Mutating a minibinder against a LuxR family regulator

The target is a LuxR family two component transcriptional regulator from Actinomycetota, possibly a single domain of it.

Target sequence: MGGAETGDTVEATRVVIADDALLLRQGVAAVLGTLPGVEIVAEADDRPGLMTAVAEHRPDLVVTDIRMPPTHTNEGVAAAREIRSTYPDTGVIVLSQYLDADYVIELLEDGTEGLAYLLKENVADRRQLASAIDAVCSASSMIDPAAVEVFVQSRSKRPSRFDELTEREREVLSLVAEGLRNSAVAERAHMSEKSVERHINSIFSKLHLTDEPESNRRVRSVLLWLSEHD

Starting binder sequence: MRRRRLTREDREEEERLEKKIKEIEKEMKKLLEEFLELLKSDSEEDEKKAMETFRKIQKGKKERVKLAKELYEVERR

Structure prediction before any mutation:
Amino acid sequence: MGGAETGDTVEATRVVIADDALLLRQGVAAVLGTLPGVEIVAEADDRPGLMTAVAEHRPDLVVTDIRMPPTHTNEGVAAAREIRSTYPDTGVIVLSQYLDADYVIELLEDGTEGLAYLLKENVADRRQLASAIDAVCSASSMIDPAAVEVFVQSRSKRPSRFDELTEREREVLSLVAEGLRNSAVAERAHMSEKSVERHINSIFSKLHLTDEPESNRRVRSVLLWLSEHD
Amino acid sequence: MRRRRLTREDREEEERLEKKIKEIEKEMKKLLEEFLELLKSDSEEDEKKAMETFRKIQKGKKERVKLAKELYEVERR
């Protein structure tokens, strides 16, 4: 279409930024303002405000911090996932103060299209930020190499439902999975039968089997164990 | 530790924490002004200085949050 090149001005990339720290948000806004073709259409300081601004303004891009009110835990990650699901044409740049494996895993689990994950300390690197904007708005991605390394390492050690079990609980469950009754488990694990019962009950709680009939709990725990230890 | 705090002692601790928080905010505002000035330049050297200045603002926020938590604890006593 020739009209886009002959007389039309390239429209600005419309951006919403979210950060609860006013002075940091002002700094991010200032860096964005140095980039040609960027227009900040709204600012937010918490997750509800961010979601409202996105719904109202339908921006091309959201730049968000991770930790915001009310909990200062993962509000920006949760918002990024909701935005990418609800507004697939809106790209998201997540600015992180630290590389946190849980945030990286959670954010990248839904795929990387339209997503950038950058260290906040590097936001003044205008070339990097411009590249991230370009990638995200073209449905590509730009993930800080350190975050990619964290994610790759996490794949080789995927969290399992058994991660909350203590070493002794894992030992007890493995013996139960061999088909041993509690007295034999007690002998092999060098503990009393009462101690075996306590460990088994703890295992059921940690595997979220307490809502099952008691007759099913042992079988379900064994089936879960075998499915992960084939 | 269980600290026995008198009402007057709690007010003095509160004032001390508030003063520290204000000082950090004042320094952060100075750093932001410096950051904005550095952004006017296209030079690679000024960009590196801008990045360093922004890191100092982030560090100030982290310390302010820590002190704000301490202030909240004192005010709940």

All structures here are computed, and every effect on binding is estimated from those models rather than measured.

1. Q: Binder I57 rests against target L24. What does shortening it with I57->V do?
A: The mutation is predicted to be very harmful. The binder can no longer be placed reliably, which suggests that valine is too short to maintain a useful hydrophobic contact.

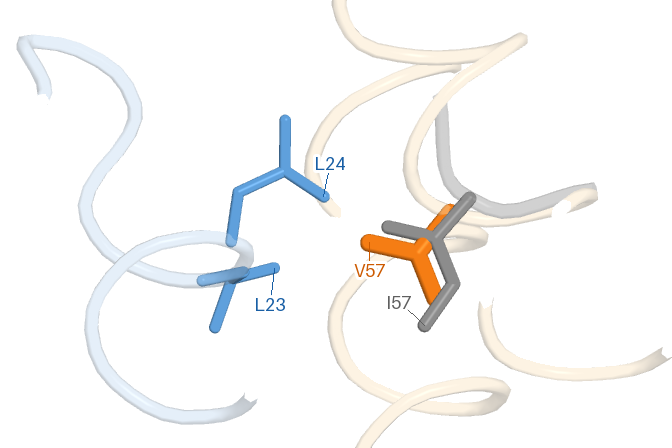
I57->V beside target L23 and L24, with the old side chain gray, the new one orange and target residues blue. These views use one predicted model apiece and draw its polar contacts as dashes; the text counts only contacts that most of the models share.

2. Q: Binder M28 touches target L23, L39 meets target A30, V31 and T34, E47 forms a salt bridge with target R126, and F54 contacts target L24, G27, K120 and V123. How does M28->I/L39->Y/E47->W/F54->I fare?
A: Predicted binding is greatly reduced. No dependable arrangement emerges, and the loss cannot be assigned to any one mutation.

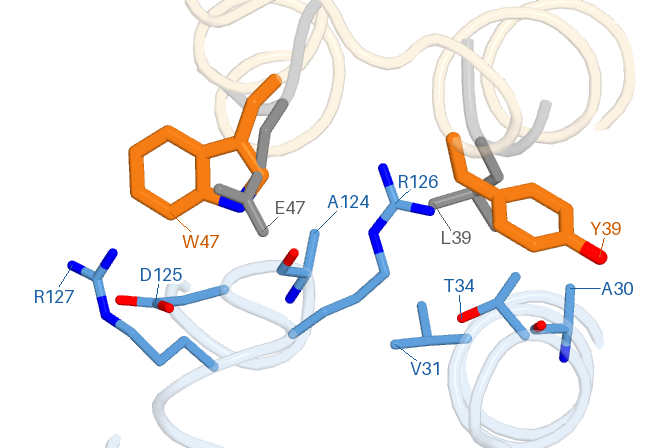
L39->Y/E47->W, laid onto the earlier design's pose, near target A30, V31, T34 and R126.

3. Q: Binder L39 lies against target A30, V31 and T34, and its backbone hydrogen-bonds to target R126. What follows from L39->N?
A: This is expected to reduce affinity sharply. The binding geometry becomes uncertain, probably because a polar amide suits this largely nonpolar patch poorly.

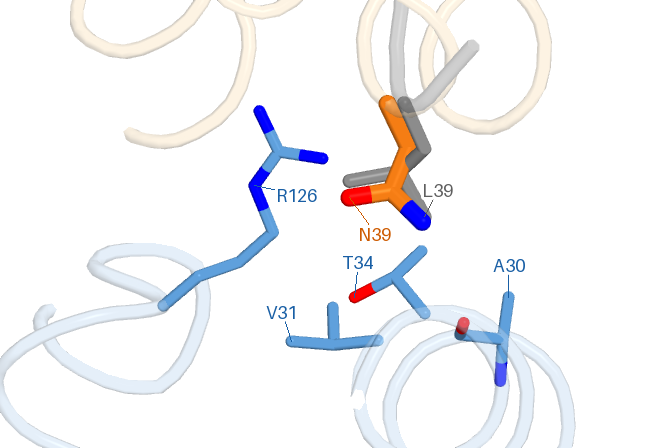
L39->N with target A30, V31, T34 and R126.

4. Q: Binder F54 sits among target L24, G27, K120 and V123. What happens with the larger ring of F54->W?
A: Predicted binding is improved, and this mutant becomes the best design so far. W54 contacts target L24, G27, V28, E121, V123 and A124, and hydrogen-bonds to the backbone of target K120. The indole likely fills the site more fully while supplying a donor that phenylalanine lacks. Elsewhere, binder K62 gains a salt bridge to target E121, while binder M28 and K29 leave target L23.

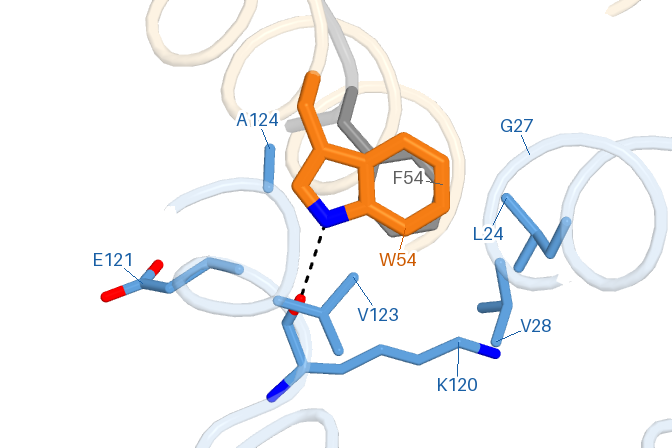
F54->W among target L24, G27, V28, K120, E121, V123 and A124.

5. Q: Binder F35, on the first helix, covers target G27, V31 and A124. What is the effect of F35->L?
A: A large loss of affinity is expected. The model settles on no trustworthy placement. A broad, flat ring may cover the surface around these small residues better than leucine can.

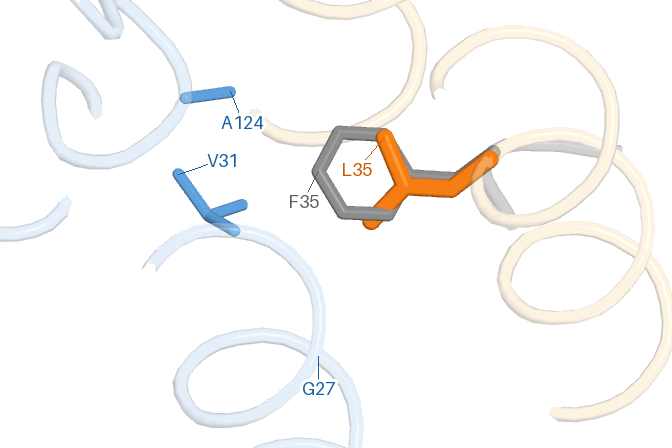
F35->L facing target G27, V31 and A124.

6. Q: Binder K61 touches target L24 and Q97. Does K61->R change anything?
A: Predicted binding is essentially unchanged, so lysine stays. R61 contacts target A21 and L24 and forms a salt bridge with target D20, but lies near the positive target K120. Attraction and repulsion may roughly cancel.

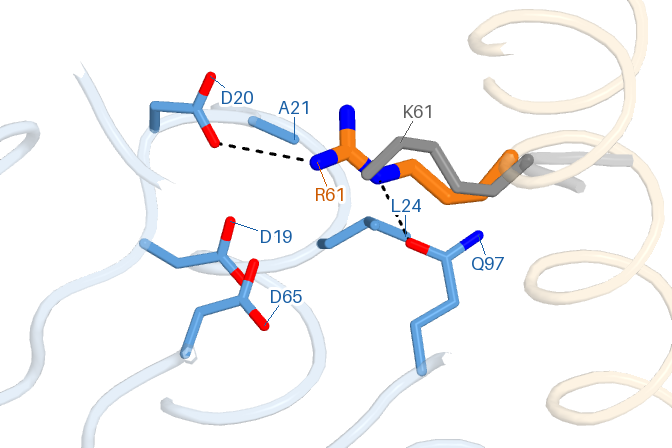
K61->R near target D20, A21, L24 and Q97.

7. Q: Binder E47 pairs with the positive target R126. What comes of removing its charge with E47->L?
A: The change is predicted to be strongly harmful. There is no reliable complex to inspect, but leucine cannot form the salt bridge and plausibly fits this charged neighborhood poorly.

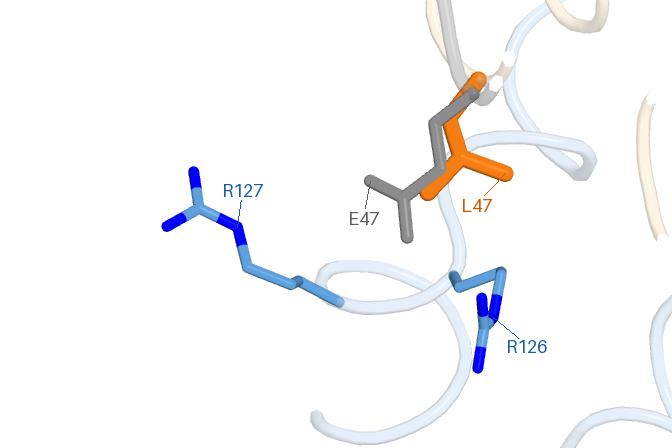
E47->L beside target R126 and R127.

8. Q: Binder L32 leans on target L23 and Q26. How does the isomer swap L32->I fare?
A: It is expected to reduce affinity. I32 keeps target L23 but loses Q26, perhaps because branching nearer the backbone changes the side chain's reach.

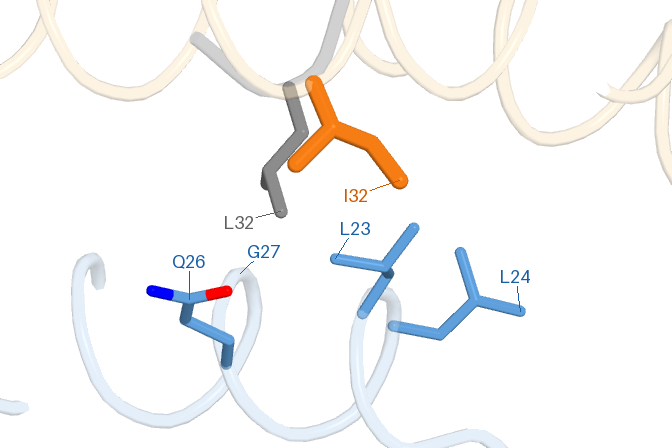
L32->I with target L23, L24, Q26 and G27.

9. Q: Binder Q58 touches target K120 and E121, with a backbone hydrogen bond to target Q97. What does Q58->F do?
A: The mutation is predicted to be helpful and is carried forward. F58 lies against target L24, Q97, K120 and E121, so added nonpolar contact may outweigh the lost hydrogen bond. Binder M28 and K29 also return to target L23, although binder K62 loses its salt bridge.

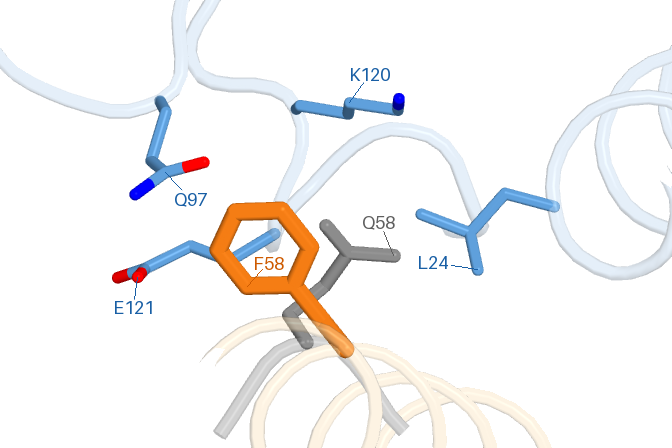
Q58->F among target L24, Q97, K120 and E121.

10. Q: Binder R64 makes no consistent contact with the target. What results from reversing its charge with R64->E?
A: This is expected to enhance affinity, and it joins the best design so far. E64 has no consistent partner either, so direct contacts do not explain the gain. Binder K61 is no longer close to the like charge of target K120, hinting at an indirect electrostatic benefit.

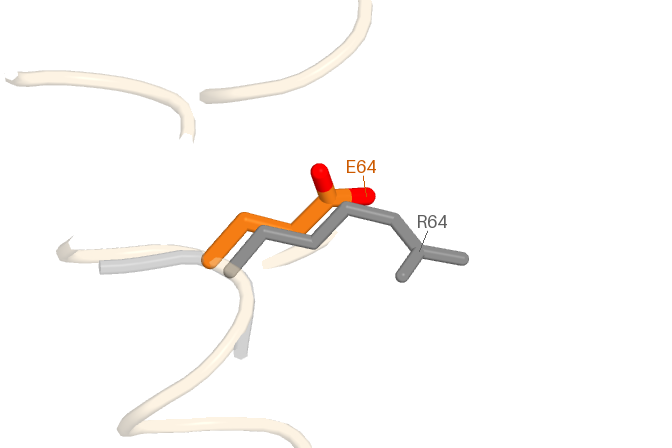
R64->E, with no target residue close enough to draw.

11. Q: Binder M51 touches target A124 and D125, F58 now meets target Q97, K120 and E121, and binder V65 and Y72 lack steady partners. What about M51->K/F58->V/V65->D/Y72->F?
A: Predicted binding is improved, and all four mutations are kept. K51 retains methionine's contacts, V58 keeps target K120 and E121, binder D65 hydrogen-bonds to target Q97, and F72 still has no steady partner. Binder K62 regains its salt bridge to target E121, while binder E47 loses its own to target R126. The new polar contacts may help, but no mutation can be credited alone.

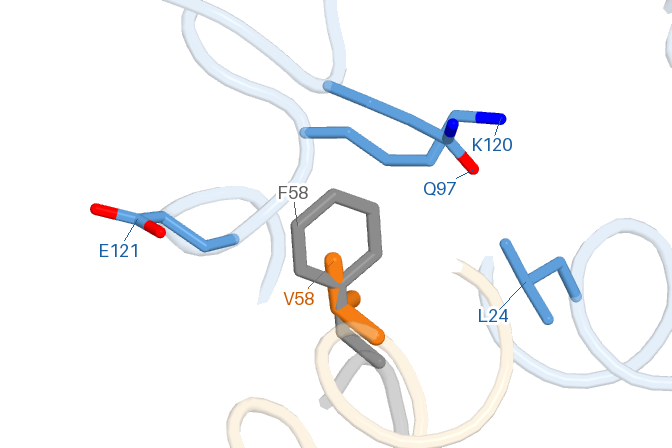
F58->V with target L24, Q97, K120 and E121.

12. Q: Binder F35 covers target G27, V31 and A124, V58 meets target K120 and E121, K61 touches target A21 and L24, and binder D65 bonds to target Q97. How does F35->E/V58->F/K61->I/D65->I compare?
A: The set is predicted to be very harmful, and the binder's position becomes unclear. Placing a charge on the nonpolar patch under F35 is a plausible cause, though the other mutations may contribute.

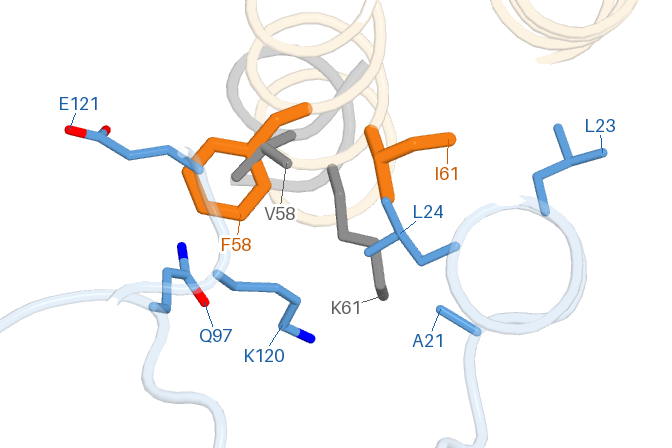
V58->F/K61->I near target A21, L24, Q97, K120 and E121.

13. Q: Binder L39 now rests on target A30 and V31. What does a positive charge, L39->K, do here?
A: Predicted binding is reduced. K39 trades those contacts for target T34 and approaches the positive target R126. Lost packing and repulsion probably outweigh a new salt bridge between binder K51 and target D125.

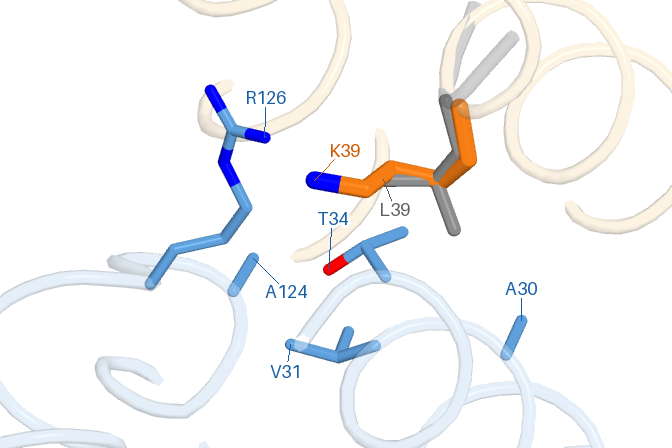
L39->K near target A30, V31, T34 and R126.

14. Q: Binder K62 touches target Q97 and Y98, hydrogen-bonds to the Q97 backbone and pairs with target E121. What is the result of K62->L?
A: It is predicted to be harmless, but brings no clear gain and is not kept. L62 touches only target Q97. Lysine's polar bonds may barely repay the cost of shedding water.

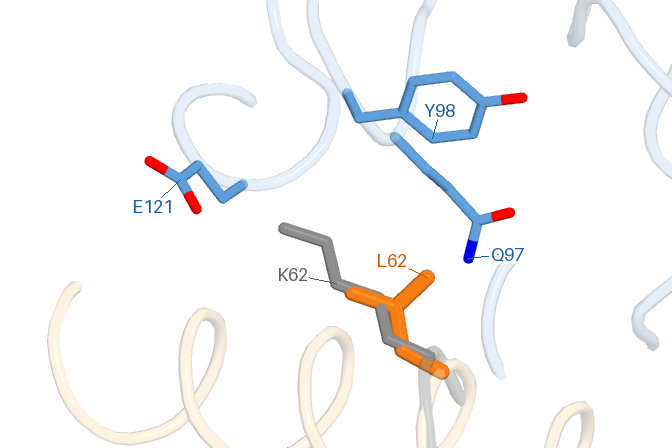
K62->L beside target Q97, Y98 and E121.

15. Q: Binder K29 touches target L23, L32 meets target L23 and Q26, K51 lies on target A124 and D125, and I57 contacts target L24. What follows from K29->N/L32->D/K51->L/I57->L?
A: Together they are expected to reduce affinity. N29 and L57 only graze their partners, and D32 loses target Q26. Thinner packing around target L23 and L24 may be responsible, even though L51 adds target N122 and binder E47 recovers its salt bridge.

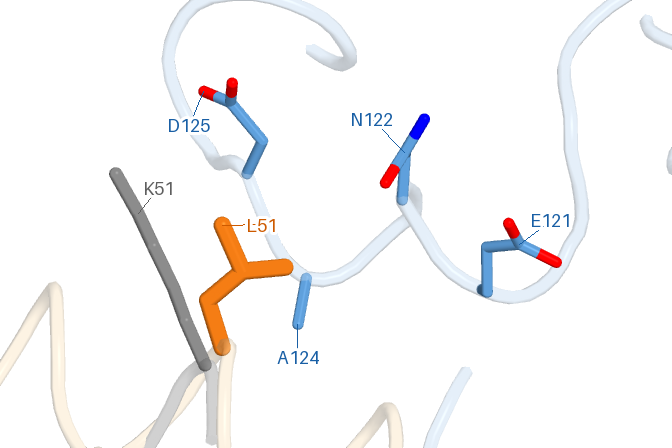
K51->L with target E121, N122, A124 and D125.

16. Q: Binder L32 meets target L23 and Q26, and F35 covers target G27, V31 and A124, while binder L36 and E47 just brush target A30 and R126, respectively. What does L32->I/F35->W/L36->F/E47->H do?
A: Predicted binding is much reduced. W35 and F36 both reach target A30, and H47 rests on target R126. However, I32 loses target Q26, and binder M28 and K29 leave target L23. The bulkier rings may displace the first helix, compounding the penalty seen with I32 alone.

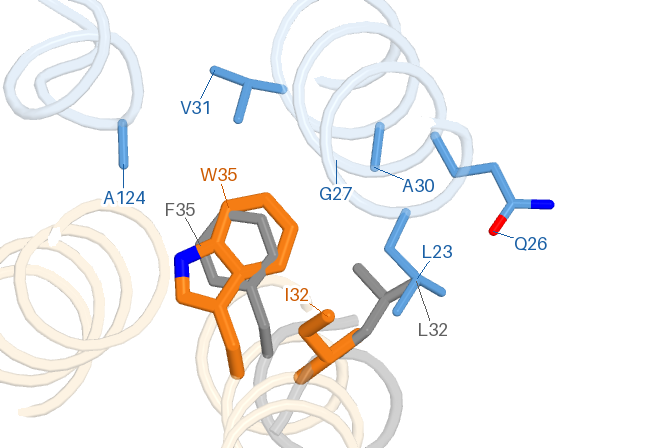
F35->W/L32->I near target L23, Q26, G27, A30, V31 and A124.

The best design overall is mutant 11, which carries M51->K/F54->W/Q58->V/R64->E/V65->D/Y72->F. Its interface is modelled with confidence, and its predicted binding is greatly improved over the start.

Final sequence: MRRRRLTREDREEEERLEKKIKEIEKEMKKLLEEFLELLKSDSEEDEKKAKETWRKIVKGKKEEDKLAKELFEVERR

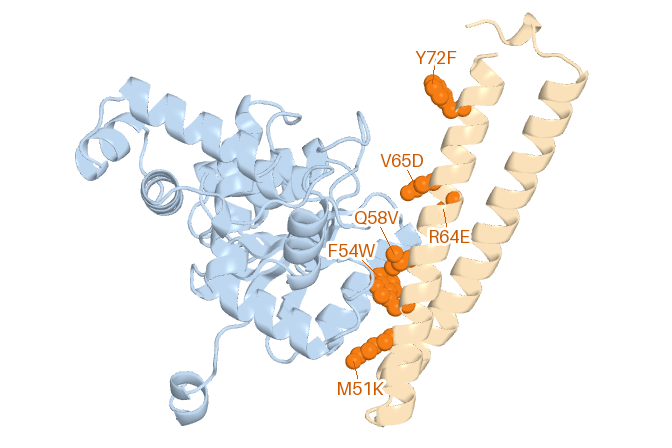
The final complex, with the target pale blue, the binder pale orange and side chains that differ from the start as orange spheres.

The predictions favor closely fitted hydrophobic side chains along the target helix that includes L23 to V31. On the binder's first helix, that means leucine at 32, phenylalanine at 35 and leucine at 39. On the second, it means isoleucine at 57 and tryptophan at 54, which also hydrogen-bonds to the target loop at K120.

Facing the target loops, binder position 58 favors phenylalanine over glutamine, and accepts valine alongside other mutations. Binder K62 and D65 provide polar contacts around target Q97 and E121, although leucine serves about equally at 62. Glutamate is favored over arginine at binder position 64, while 61 takes lysine or arginine.

In the binder, the models argue against shrinking F35 or I57, putting isoleucine at 32, placing polar or positive groups at 39, and replacing E47 with leucine.